# Mutating an antibody Fv against a helix-turn-helix regulator

The target is a helix-turn-helix transcriptional regulator from Aromatoleum, or possibly one domain of it.

Target sequence (residues cited without a prefix): MDTAMHEAATSKVITLSPQAEAAIVFWSAPMDSMHTAQTVCAVTGMAFNTLTNWRSQGEGPKSVRRGGRAYYRKSDVLAWMQGE

Starting Fv (heavy chain H: and light chain L:, each numbered sequentially): VH: EVQLVQSGAEVKKPGESLRISCKGSGYTFTFYSLEWVRQMPGKGLEWMGDIYPRSGLTNYSPSFQGHVTISADKSISTAYLQWSSLKASDTAMYYCARLGISEGYGLAYWGQGTLVTVSS VL: DIVMTQTPLSLPVTPGEPASISCKSSQSLYSEDFELNLLTWYLQKPGQSPQLLIYWGSDRASGVPDRFSGSGSGTDFTLKISRVEAEDVGVYYCQNRLGTPLTFGQGTKLEIK

Predicted starting complex, target first:
Amino acid sequence: MDTAMHEAATSKVITLSPQAEAAIVFWSAPMDSMHTAQTVCAVTGMAFNTLTNWRSQGEGPKSVRRGGRAYYRKSDVLAWMQGE
Amino acid sequence: EVQLVQSGAEVKKPGESLRISCKGSGYTFTFYSLEWVRQMPGKGLEWMGDIYPRSGLTNYSPSFQGHVTISADKSISTAYLQWSSLKASDTAMYYCARLGISEGYGLAYWGQGTLVTVSS
Amino acid sequence: DIVMTQTPLSLPVTPGEPASISCKSSQSLYSEDFELNLLTWYLQKPGQSPQLLIYWGSDRASGVPDRFSGSGSGTDFTLKISRVEAEDVGVYYCQNRLGTPLTFGQGTKLEIK
Repeated sequence: MDTAMHEAATSKVITLSPQAEAAIVFWSAPMDSMHTAQTVCAVTGMAFNTLTNWRSQGEGPKSVRRGGRAYYRKSDVLAWMQGE
Repeated sequence: EVQLVQSGAEVKKPGESLRISCKGSGYTFTFYSLEWVRQMPGKGLEWMGDIYPRSGLTNYSPSFQGHVTISADKSISTAYLQWSSLKASDTAMYYCARLGISEGYGLAYWGQGTLVTVSS
Repeated sequence: DIVMTQTPLSLPVTPGEPASISCKSSQSLYSEDFELNLLTWYLQKPGQSPQLLIYWGSDRASGVPDRFSGSGSGTDFTLKISRVEAEDVGVYYCQNRLGTPLTFGQGTKLEIK
């Protein structure tokens, strides 16, 4: 399934990290929903620096910026995960 | 449980090539970044670079860019660190490490280390 | 490159007493994208691989005793041990996780005196 949910299920009995909660929200959200870089890392297992470096190089999931933050559409994240 | 098992100690001469390995188990290998860290004898930790095995994309510390190659073979859940021409200054302990998503994306899982000795 | 500077480099401590380690970065480690200070702390016990202690400047990793605490933000971070135990001996490292290269501090060797 997703990386953060798998890690939470295998390592702890009942405690969900903020990352696992973000992943749960992501998977239950509509395909056109917008998500933070932190949520994208939780779903994909990328390190934070990897996502930000790739964005600056035109790699990784498509993003839009608003202020000092990048946002990612669920459908774009999924397309990227499948090798689009 | 998550485990990172590294290849055994190596004794080499300057100018020789070498590839050491880090095999991940207990998790989906392609979903997590894996990083390499050097520790020279009696010295501190040095970040060398990382790889995201799903895409194969890498980042290198400028200190190691062009001197080492980081790669992965997804089919056997294994990452590699490779030198085409070793130097005596490459004598060190080399660790692989994987981030822990529920541990703030810090390096929560570490291999046992591979000691590389390069001497005449 | 972000330079990470630890002080002190050597820290002899009497068992049962507190210890404090400073880590300063050459630039802020606060990430607007993640709204977090991307600073981690590790302990390397003698003869062992490093182990994660603190992430995001202040959050304890799983299994880390609550006598360990992290604080600080931006460029100034502190790791504290409220009562040092013999098993706490080793070298402590801070690490920048904001940007490549993901540099470590020089290390602080904690010893029982």

All structures here are computed rather than measured, so every effect on binding is a prediction.

## Step 1. H:Tyr52 and L:Arg97

Lysine in place of H:Tyr52, together with alanine in place of L:Arg97, is a predicted loss for binding. In the starting design, our first reference, the tyrosine hydrogen-bonds to the Thr44 backbone and rests against Met46, Trp54 and Trp80, while the arginine only grazes Ala47 and Asn49. The variant cannot be placed reliably on the target. Lysine may be a poor substitute for a ring among these nonpolar side chains, but either mutation could be responsible. Neither is kept.

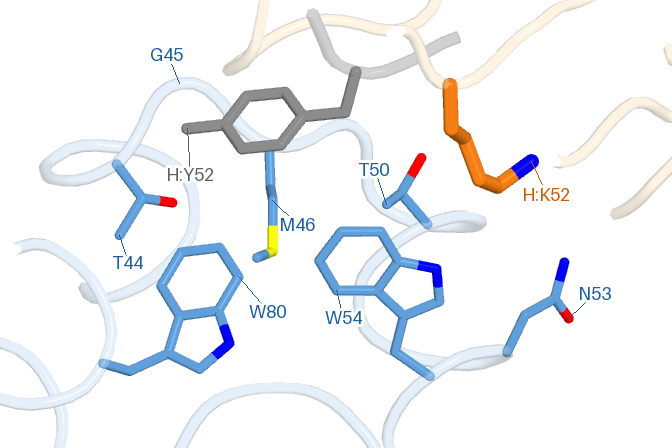
Lysine in place of H:Tyr52 near Thr44, Met46, Trp54 and Trp80, with the old side chain gray, the new one orange and target residues blue. The close-ups each come from a single predicted structure, whose polar contacts are dashed; the text counts only contacts that most of the models share.

## Step 2. H:Phe31 and H:Ile101

With isoleucine in place of H:Phe31 and lysine in place of H:Ile101, the target is expected to be bound worse than by the reference. Both original residues touch Thr3, and H:Ile101 also meets Gln19 and Gly45. The variant has no dependable pose. Burying a charge at H:101 is a plausible cost, though the pair cannot be separated. The reference stands.

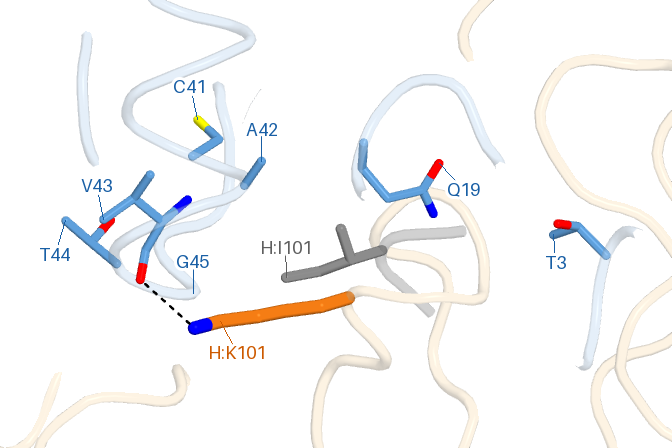
Lysine in place of H:Ile101, with Thr3, Gln19 and the stretch from Cys41 to Gly45.

## Step 3. H:Thr58

As a result of tyrosine in place of H:Thr58, predicted affinity is gained. The threonine, in CDR-H2, has no lasting target contact, whereas the tyrosine hydrogen-bonds to Trp54 through its own backbone. H:Tyr52 shifts its packing from Trp54 to Thr44 and Gly45, H:Ser33 gains a hydrogen bond to the Ala47 backbone, and H:Tyr105 loses one to Cys41. Since the new bond at H:58 does not use the ring, the benefit may come from how the loop settles. This variant becomes the reference.

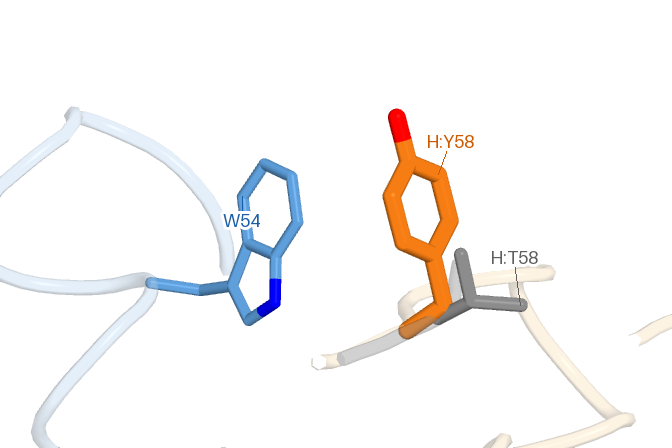
Tyrosine in place of H:Thr58, beside Trp54.

## Step 4. H:Tyr52 and L:Glu35

Computed for arginine in place of H:Tyr52 with aspartate in place of L:Glu35: weaker binding. Arginine keeps the bond to the Thr44 backbone, touches Trp54 and forms a salt bridge with Glu84, but gives up packing against Thr44, Gly45, Met46 and Trp80. H:Ser33 and H:Asp50 also lose hydrogen bonds. Aspartate preserves the light chain's salt bridge with Arg69, so the missing ring is the likelier cause. Both mutations are dropped.

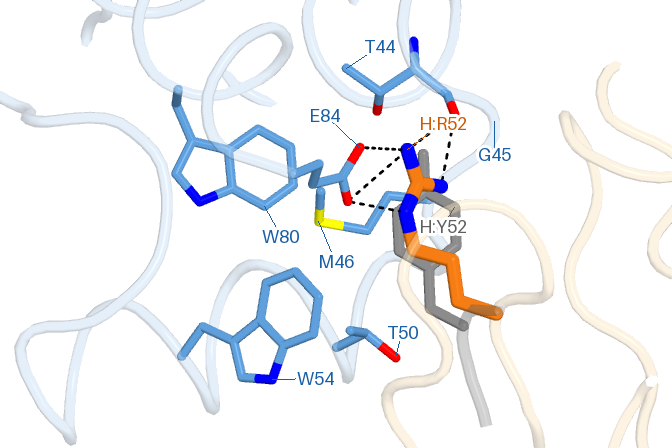
Arginine in place of H:Tyr52, with Thr44, Met46, Trp54, Trp80 and Glu84.

## Step 5. H:Tyr52 and L:Arg97

Here glutamate in place of H:Tyr52 is examined with glycine in place of L:Arg97. Predicted binding is greatly diminished, and no trustworthy pose emerges. A carboxylate probably cannot replace the ring against Met46 and Trp80, and glycine may loosen CDR-L3 even though the arginine hardly reaches the target. The reference is unchanged.

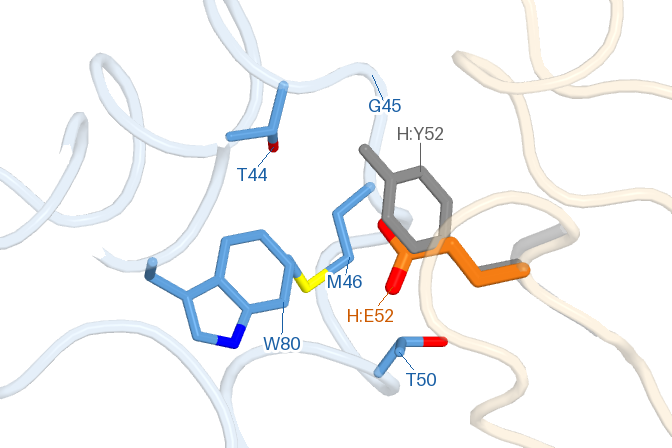
Glutamate in place of H:Tyr52, laid onto the reference pose near Thr44, Met46 and Trp80.

## Step 6. H:Tyr32

Our model suggests that glutamine in place of H:Tyr32 does not appreciably affect recognition of the target. The tyrosine, in CDR-H1, lies against Thr3 and Glu7 and hydrogen-bonds to the Thr3 backbone. Glutamine merely brushes Gly45, which suggests that the tyrosine's contacts bring little net benefit. The mutation is not carried forward.

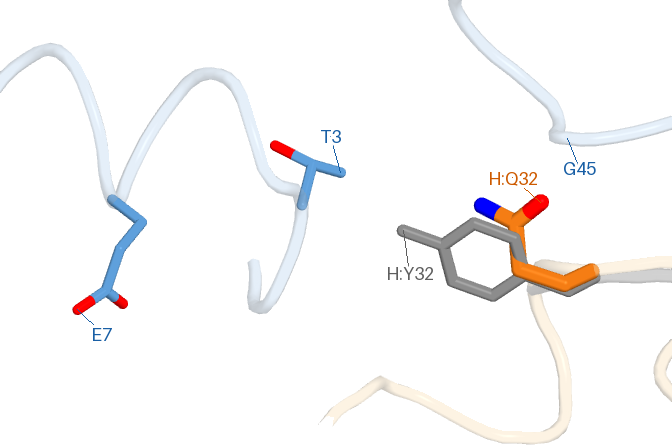
Glutamine in place of H:Tyr32, with Thr3, Glu7 and Gly45.

## Step 7. H:Tyr32

Threonine in place of H:Tyr32 is a predicted gain for binding. It leaves Thr3 and Glu7 to sit against Gly45 and hydrogen-bond to its backbone. A short side chain with a hydroxyl seems to suit this target loop, which glutamine fails to engage. H:Ser33 loses its bonds to Gly45 and Ala47, while H:Leu57 reaches Trp80 and the L:Phe34 backbone bonds to Gln38. The threonine joins the reference.

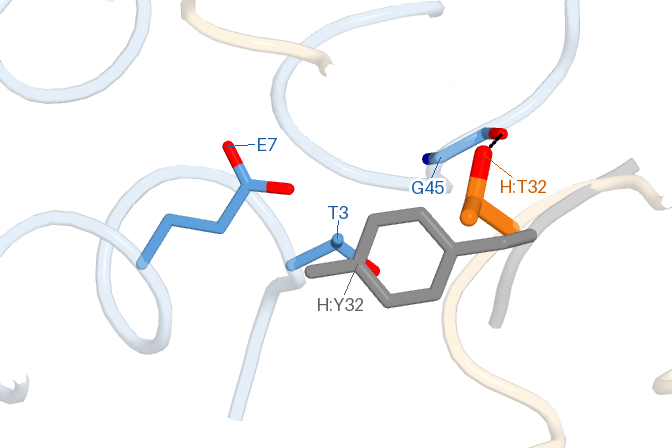
Threonine in place of H:Tyr32, with Thr3, Glu7 and Gly45.

## Step 8. H:Leu57 and H:Tyr105

With phenylalanine in place of both H:Leu57 and H:Tyr105, the target is expected to be bound better than by the reference. At H:57 the ring retains leucine's contacts with Thr50, Trp54 and Trp80 and extends to Met46, Glu59 and Gly60. At H:105, packing against Ala42 replaces a hydrogen bond to its backbone; Cys41 and Phe48 stay in contact, but Gln19 does not. H:Tyr58 now leans on Trp54, and H:Ser102 bonds to Ser17. Fuller coverage of the tryptophan patch could explain the gain, but neither mutation is tested alone. Both are kept.

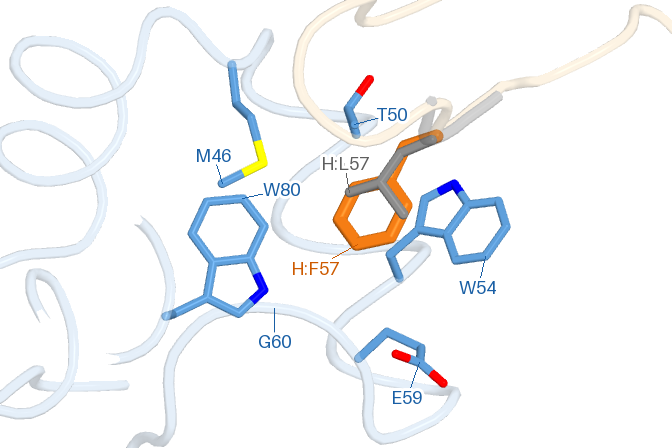
Phenylalanine in place of H:Leu57, with Met46, Thr50, Trp54, Glu59, Gly60 and Trp80.

## Step 9. L:Phe34

As a result of valine in place of L:Phe34, much predicted affinity is lost. This CDR-L1 ring spans Ala37, Gln38 and Cys41 on one target helix and Phe48 and Thr52 on the next. Valine loses Cys41 and Thr52, and H:Phe105 slips off Ala42. The smaller side chain apparently cannot fill the space between the helices, so phenylalanine stays.

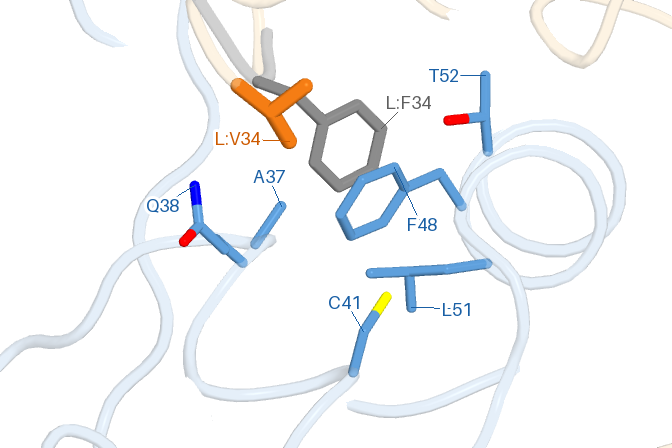
Valine in place of L:Phe34, with Ala37, Gln38, Cys41, Phe48 and Thr52.

## Step 10. L:Glu35

Computed for aspartate in place of L:Glu35: essentially unaltered binding. Either acid lies against Arg69 and forms a salt bridge with it, while a backbone hydrogen bond to Arg69 passes from L:Asp33 to L:Glu32. This tolerance supports blaming H:Arg52 in step 4, although the reference has since changed. Glutamate is retained.

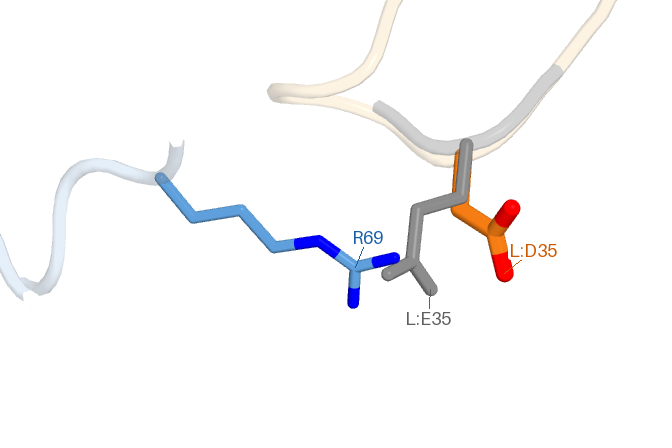
Aspartate in place of L:Glu35, beside Arg69.

## Step 11. H:Ile101

Here valine in place of H:Ile101 is examined. Modelled binding is about the same. The isoleucine, in CDR-H3, touches Thr3, Ala4, Glu7, Gln19, Ala42 and Gly45. Valine sheds that packing, and the backbone hydrogen bond moves from Glu7 to Gln19. The contacts do not explain why this costs so little. The reference keeps isoleucine.

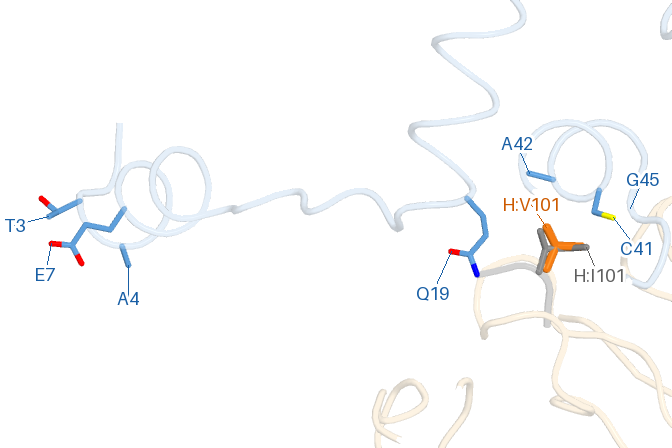
Valine in place of H:Ile101, with Thr3, Ala4, Glu7, Gln19, Ala42 and Gly45.

## Step 12. H:Ile101

Our model suggests that aspartate in place of H:Ile101 severely hinders recognition of the target. There is no reliable pose to inspect. Because valine is tolerated, charge is a likelier cause than size: aspartate would have to shed water and sit near the acidic Glu7. It is discarded.

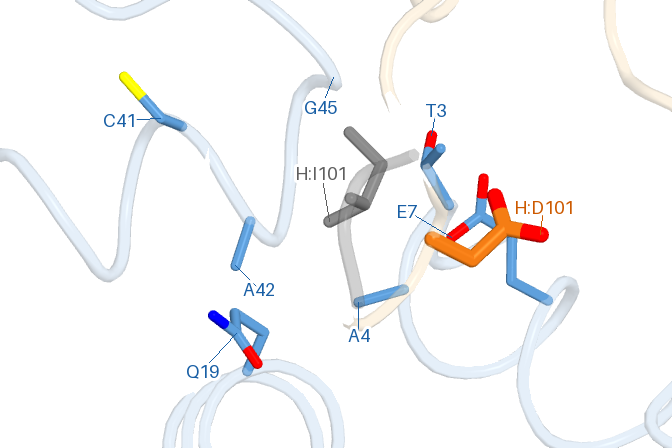
Aspartate in place of H:Ile101, laid onto the reference pose near Thr3, Glu7, Gln19 and Ala42.

## Step 13. L:Phe34

Leucine in place of L:Phe34 is a predicted loss for binding. Like valine, it keeps Ala37, Gln38 and Phe48 but misses Cys41 and Thr52. L:Leu36 also leaves Phe48, and new contacts elsewhere, such as H:Phe105 with Met46, do not compensate. The penalty is milder than valine's, consistent with bulk helping and a flat ring fitting best. The reference stands.

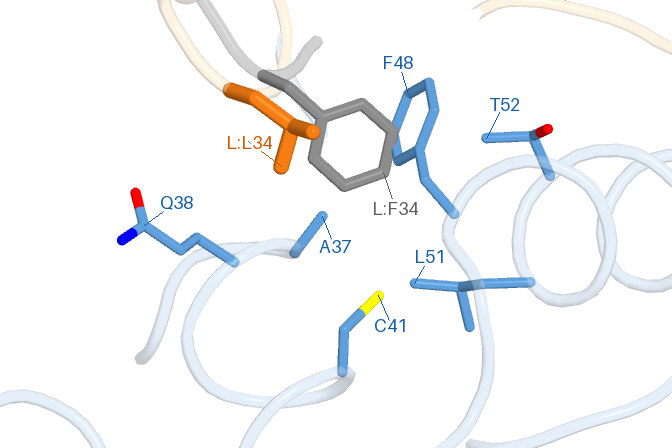
Leucine in place of L:Phe34, with Ala37, Gln38, Cys41, Phe48 and Thr52.

## Step 14. H:Phe105 and L:Asp33

With lysine in place of H:Phe105 and glutamate in place of L:Asp33, the target is expected to be bound far worse than by the reference. Lysine holds no stable contact where the ring meets Cys41, Ala42 and Phe48. Glutamate keeps the Arg55 salt bridge and touches Ala37, but loses the hydrogen bonds to Arg69 and Ala70. H:Phe31 also releases Thr3 and His6. Lost nonpolar packing and lost hydrogen bonds may both contribute, and neither mutation is kept.

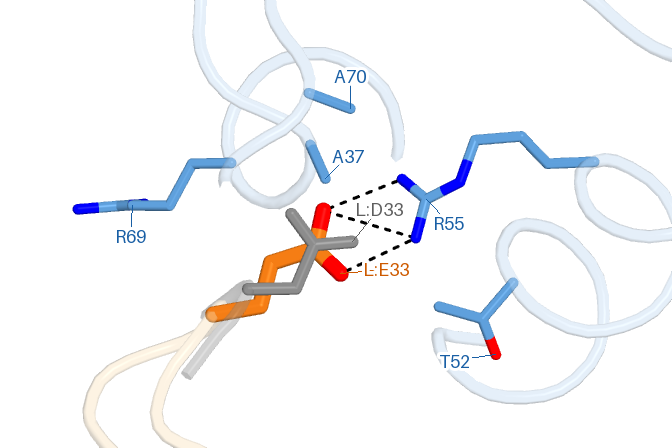
Glutamate in place of L:Asp33, with Ala37, Arg55, Arg69 and Ala70.

## Step 15. H:Gly104

As a result of glutamate in place of H:Gly104, predicted affinity falls sharply. Both residues only skim Gln19, so local contacts do not account for it. Farther away, H:Phe31 loses Thr3 and His6, while H:Phe105 picks up Gln19. Glycine may allow a CDR-H3 shape that a larger, charged residue disturbs, and it is retained.

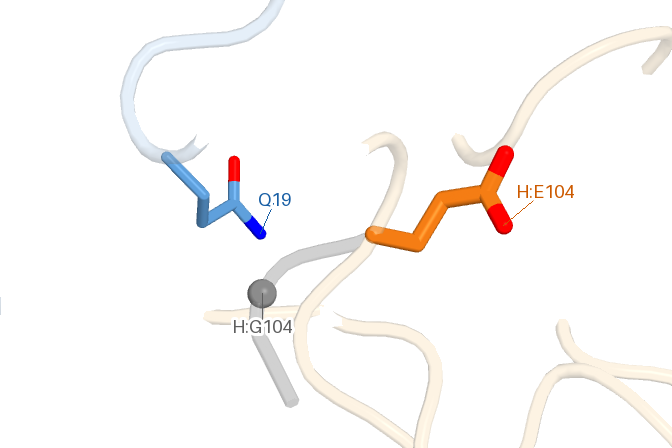
Glutamate in place of H:Gly104 near Gln19, with the old binder laid onto the new pose.

## The resulting design

The best design is the reference from step 8, carrying H:Thr32, H:Phe57, H:Tyr58 and H:Phe105. It is predicted to bind far better than the start, and its interface is modelled with confidence.

Final Fv: VH: EVQLVQSGAEVKKPGESLRISCKGSGYTFTFTSLEWVRQMPGKGLEWMGDIYPRSGFYNYSPSFQGHVTISADKSISTAYLQWSSLKASDTAMYYCARLGISEGFGLAYWGQGTLVTVSS VL: DIVMTQTPLSLPVTPGEPASISCKSSQSLYSEDFELNLLTWYLQKPGQSPQLLIYWGSDRASGVPDRFSGSGSGTDFTLKISRVEAEDVGVYYCQNRLGTPLTFGQGTKLEIK

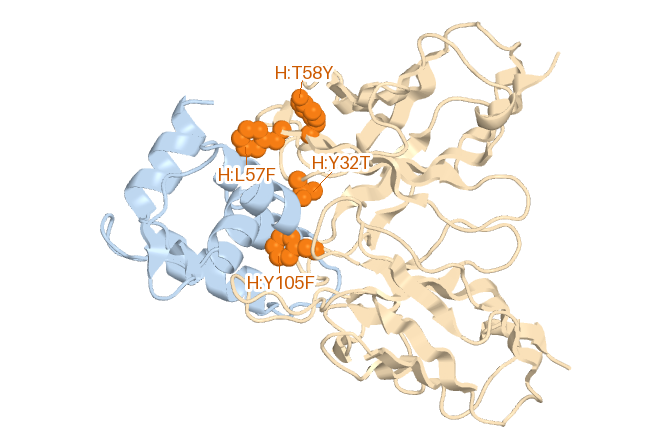
The whole final complex, with the target pale blue, the binder pale orange and the side chains that differ from the start as orange spheres.

## What this target wants from a binder

The predictions favor aromatic rings on two neighboring surfaces. H:Tyr52 and H:Phe57 together cover the region of Met46, Trp54 and Trp80, with H:Tyr58 alongside. L:Phe34 and H:Phe105 cover Cys41 and Phe48. At H:32, threonine bonded to the Gly45 backbone does better than tyrosine or glutamine.

Salt bridges accompany this packing: H:Arg98 with Glu7, L:Asp33 with Arg55, and either acid at L:35 with Arg69. H:101 accepts either isoleucine or valine, both branched and nonpolar.

The predictions argue against shrinking L:Phe34 to an aliphatic residue and against placing an acid at H:101 or H:104. Charges at H:52 and lysine at H:101 or H:105 also look unfavorable, although that evidence comes only from paired mutations.